# Designing a minibinder for a putative bacterial cytochrome P450

Target, a putative bacterial cytochrome P450 (possibly one domain of it): MTYAVAGMVTTREFIVMAAWHLFERDALRGRFLNGGEDEQFAILEEILRLDPVAAMLHRRAAEETQLAAAGPIAAGSVVAIDIRAANTDEAVTGPCPHMIDPDRARRMKVLGSYMSFGDGNHRCPGAQVAMHETRVFLDRLLRVPGIRLERAPEMRWFDELMSYELRNAKVVCDRS

Starting binder, 74 residues: DDVVATFRLVFDDDTTVLVLQVRDDPKGRRVITFYAADADDDDDDDDDDNVFDSDFDEDKLFLLLSLLRSILLS

The site on the target comprises a helix carrying R12 and I15, another carrying E133 and F137, and a strand spanning E165 to D174. The binder pairs its third strand with that strand and lays its sheet and helix against the target's helices. All structures and outcomes here are model predictions, not experimental results.

Each round tests substitutions in the working design, the best binder so far. Substituted residues are always the binder's, and the partners they touch are the target's.

## The central strands

Round 1. L18 in strand 2 touches R12 and I15. F34 in strand 3 lies against F137, A169 and V171, with backbone hydrogen bonds to N168 and A169. Is predicted binding worse or better with L18Y+F34G?

Result: Much worse, with no reliable pose. Glycine probably leaves a hydrophobic cavity and loosens the strand, though tyrosine may also crowd its neighbours.

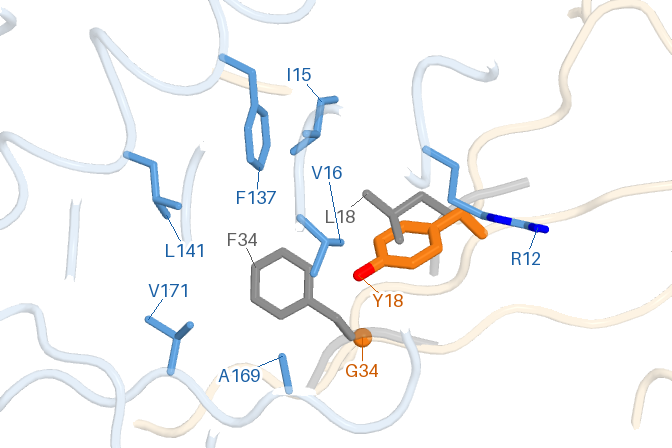
L18Y+F34G near target R12, I15, F137 and V171, with old side chains gray, new ones orange and target residues blue. The close-ups each come from a single predicted structure, whose polar contacts are dashed; the description keeps to bonds found in a majority of the models.

Round 2. T16 in strand 2 rests on R12, while R29 in strand 3 forms a salt bridge with E150 near the like-charged R148. Is T16I+R29K predicted to disrupt association?

Result: Yes, severely, and the binder's placement becomes uncertain. Losing threonine's hydroxyl or arginine's broad charged group could matter, but their effects cannot be separated.

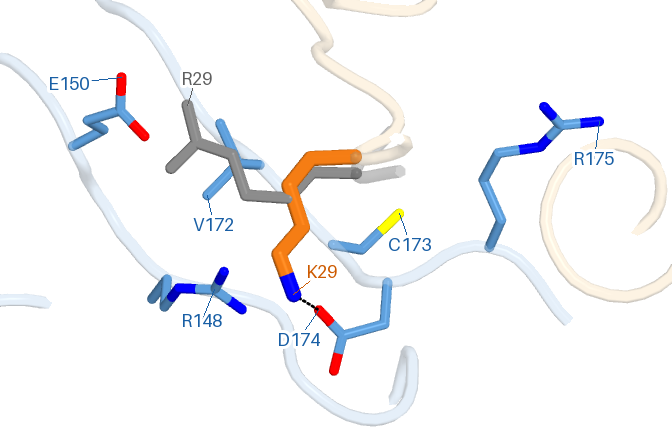
R29K beside target R148 and E150.

Round 3. I32 in strand 3 hydrogen-bonds to V171 through its backbone, and L72 in the helix touches V144 and C173. Does I32P+L72M weaken the modelled interaction?

Result: Yes, greatly, leaving no dependable pose. Proline lacks the amide hydrogen used in strand pairing and is the likelier cause, although methionine may contribute.

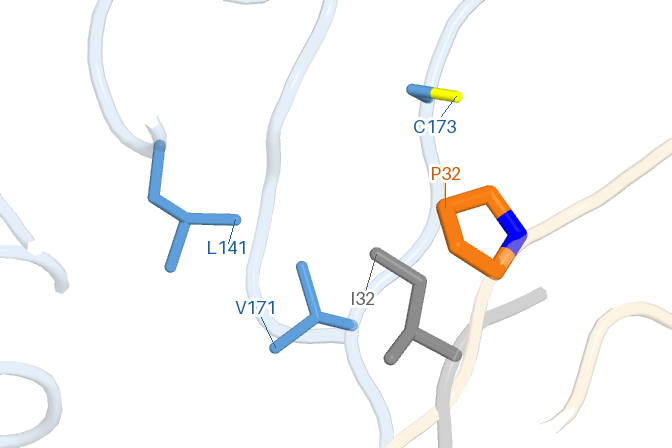
I32P near target L141, V171 and C173.

## The acidic loop and the surface around target E133

Round 4. D45, in an aspartate-rich loop, has no lasting contact with the target. Is D45Y expected to leave the target more firmly bound?

Result: No, about as firmly. Tyrosine finds no steady partner either, so the position seems to lie outside the interface. D45 stays.

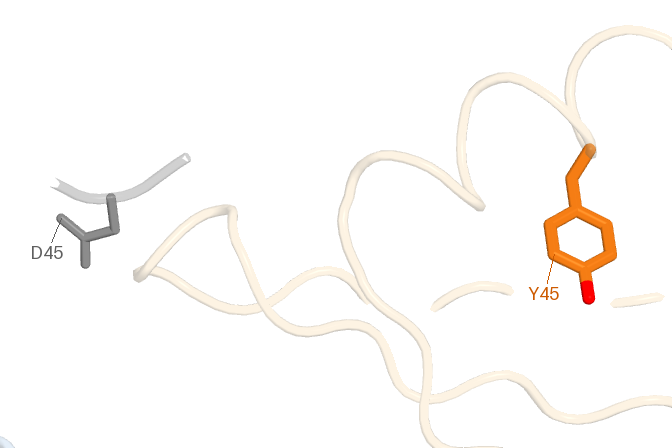
D45Y, with the old binder laid onto the new pose and no target residue near enough to draw.

Round 5. F11 in strand 1 nestles against T11, R12, I15 and E133. Does F11E compromise predicted binding?

Result: Yes, and no convincing pose emerges. Glutamate might seem a partner for R12, but it removes the ring covering I15 and could put negative charge beside E133.

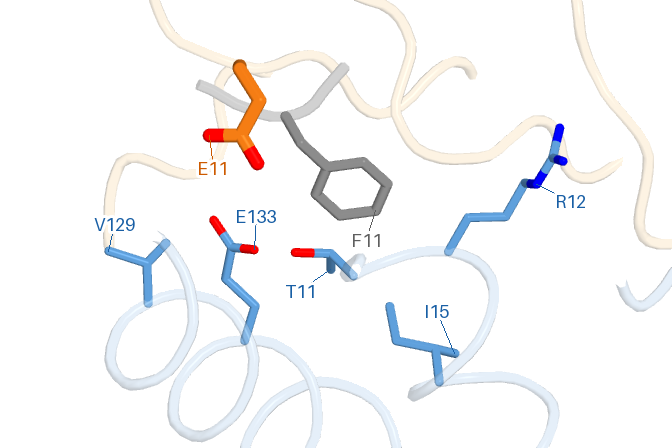
F11E among target T11, R12, I15 and E133.

Round 6. V51 in strand 4 has no steady partner, and L61 in the helix leans on E133. Is computed binding worse or better with V51L+L61A?

Result: Neither; it is essentially unchanged, and the pair is not kept. L51 stays clear of the target, A61 only grazes V136, and the binder's F56 picks up F137. Leucine at 61 may contribute little, or the new contact may compensate.

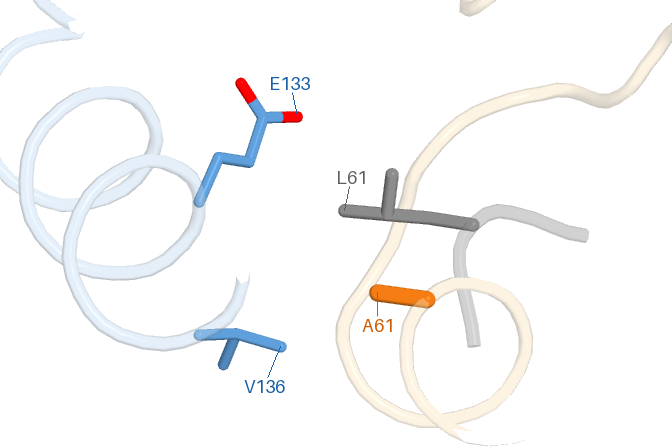
L61A near target E133 and V136.

## Along strands 2 and 3

Round 7. T16 and L18 both meet R12, and L18 also reaches I15. Is T16M+L18V predicted to disrupt association?

Result: Yes, badly, with no trustworthy placement. Valine may fall short of I15, or methionine may crowd R12. Both positions have changed only in pairs, so neither can take the blame alone.

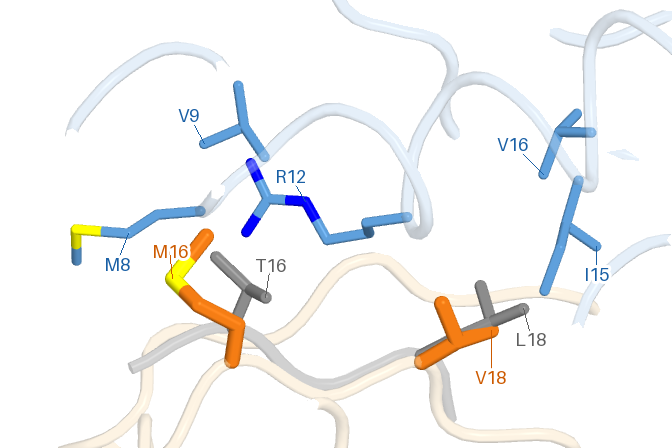
T16M+L18V facing target R12, I15 and V16.

Round 8. The ring of F34 sits against F137, A169 and V171. Does F34A weaken the predicted interaction?

Result: Yes, and the pose is no longer well defined. Alanine can still make the backbone hydrogen bonds, so the loss probably comes from emptying a hydrophobic pocket.

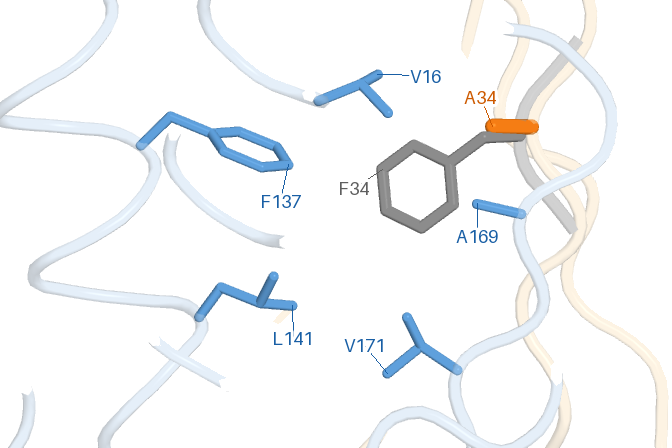
F34A near target F137, A169 and V171.

Round 9. G28, at the start of strand 3, shares a backbone hydrogen bond with R175. Is G28D expected to hold the target more firmly?

Result: No, about equally. The backbone bond persists and the binder's F62 gains contact with V136, but aspartate forms no salt bridge with R175. The backbone seems to do the work here, and G28 stays.

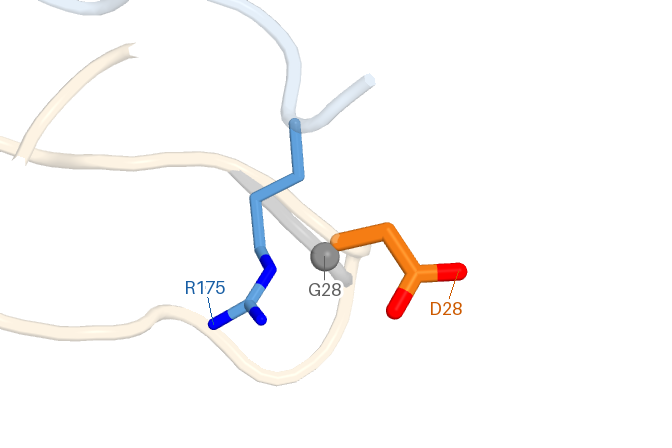
G28D beside target R175.

Round 10. F34 touches F137, A169 and V171 from within the paired strand. Does F34I compromise modelled binding?

Result: Yes, leaving the placement in doubt. Isoleucine is hydrophobic and suits strands, so this loss, alongside those with alanine and glycine, suggests a need for phenylalanine's reach and flat shape.

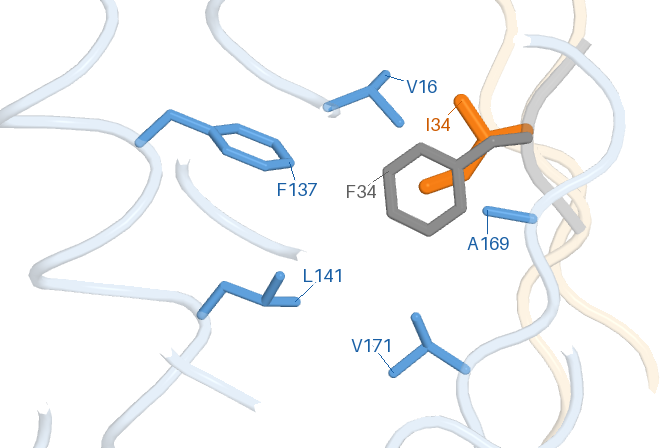
F34I near target F137, L141 and V171.

Round 11. I32 pairs with the backbone of V171, while F52 in strand 4 has no steady target contact. Is predicted binding worse or better with I32L+F52M?

Result: Worse, without a reliable pose. Leucine favors strands less than isoleucine does, but F52M could instead be unsettling the binder's own fold.

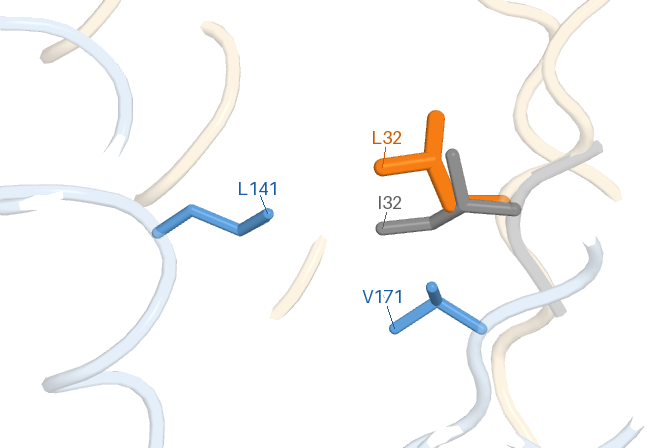
I32L near target L141 and V171.

Round 12. I32 helps join the two sheets through its bond to V171. Is I32Y predicted to disrupt association?

Result: Yes, severely, and no clear pose remains. Tyrosine can make the same backbone bond, so the side chain evidently matters. A compact, beta-branched residue may fit best here, consistent with the proline and leucine rounds.

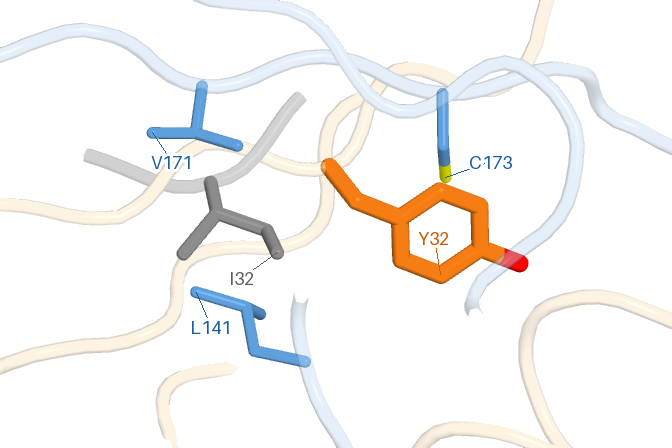
I32Y near target L141, V171 and C173.

Round 13. A36 in strand 3 touches R12. Does A36Q weaken the computed interaction?

Result: No, it is essentially unaffected, and A36 stays. Glutamine touches R12, E165 and R167 and hydrogen-bonds to E13 and the backbone of L166, while the binder's L73 gains a backbone bond to S176. These additions may only offset the cost of shedding water and immobilizing a flexible side chain.

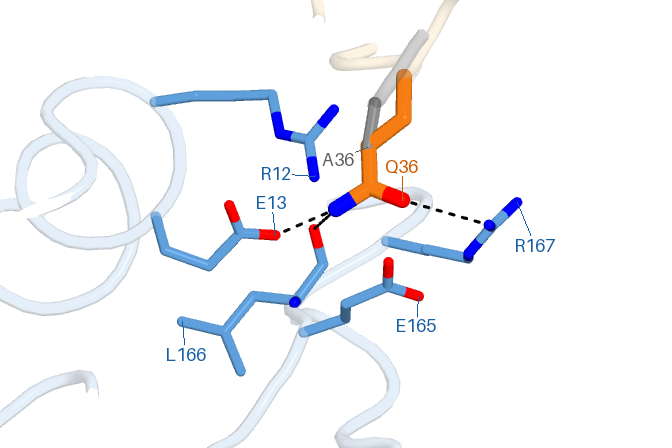
A36Q among target R12, E13, E165, L166 and R167.

## Strand 1 and the binder's helix

Round 14. F11 spans two target helices, touching T11, R12, I15 and E133. Is F11N expected to leave the target more firmly bound?

Result: No, less firmly, and the pose is uncertain. Neutral asparagine loses ground as glutamate does, which points to the missing hydrophobic ring more than to charge repulsion.

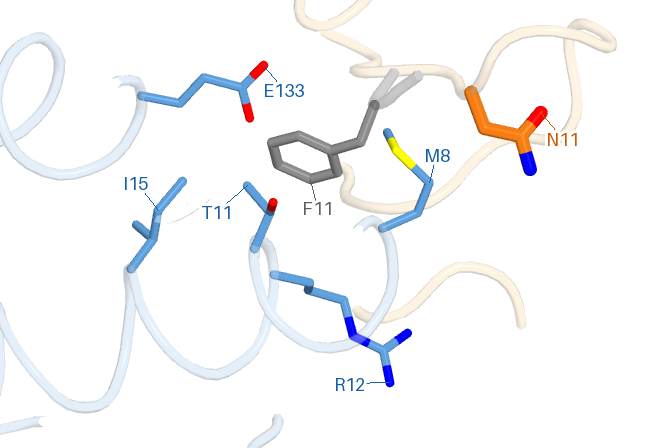
F11N near target T11, R12, I15 and E133.

Round 15. L61 in the helix rests on E133. Does L61F compromise predicted binding?

Result: No, it is an improvement and becomes the working design. F61 still touches E133. Elsewhere in the binder, F62 trades R140 for V136, F56 leaves E133, and A36 reaches R167. Since shrinking leucine in round 6 appeared to cost little, the larger ring may provide a fit that neither smaller residue offers, perhaps by reseating the helix.

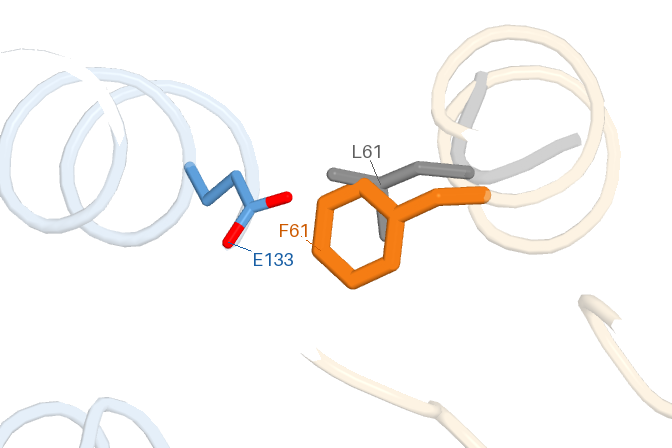
L61F against target E133.

Round 16. In the working design, now carrying F61, D2 near the N-terminus has no steady partner, and L65 in the helix touches V136 and F137. Is predicted binding worse or better with D2P+L65V?

Result: Better, and both are kept. P2 stays off the target, V65 touches F137 and R140, and the binder's A36 loses R167. The shorter valine may let the helix settle more comfortably, but proline could also help by stiffening the terminus, so the credit cannot be assigned.

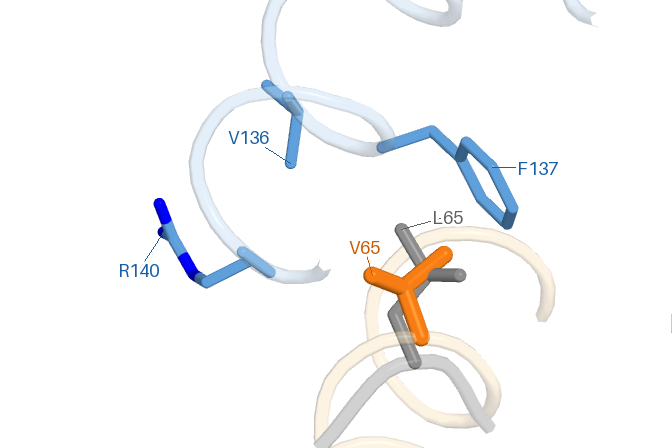
L65V near target V136, F137 and R140.

## What the target wants

The best design overall carries D2P+L61F+L65V. It has a confidently modelled interface and is predicted to bind far better than the start.

Final binder: DPVVATFRLVFDDDTTVLVLQVRDDPKGRRVITFYAADADDDDDDDDDDNVFDSDFDEDKFFLLVSLLRSILLS

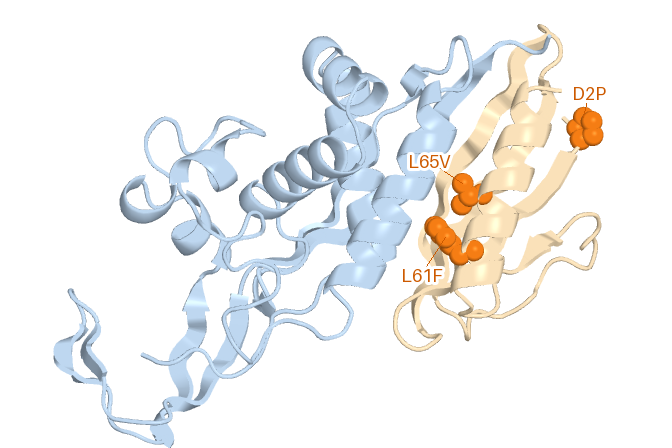
The whole final complex, with the target pale blue, the binder pale orange and side chains that differ from the start as orange spheres.

The predictions favor a binder strand, running from G28 to F34, that pairs with the target's backbone between N168 and R175. It is best served by phenylalanine at 34, against the target's F137, A169 and V171, and isoleucine at 32, against V171. Phenylalanine at 11 covers the patch around the target's I15. The binder's T16, L18 and R29 are worth keeping, though they were changed only in pairs.

On the helix, the predictions favor phenylalanine at 61 against the target's E133 and, when accompanied by P2, valine at 65 against F137 and R140. The binder's L72 and L73 cover the target's V144. Salt bridges join binder D24, R29 and D38 to target R175, E150 and R12 respectively, though none was tested alone.

The models argue against polar residues at 11, smaller residues at 34, and tyrosine or probably proline at 32. Extra polar contacts at 36, added charge at 28 and an aromatic ring at 45 bring no predicted gain.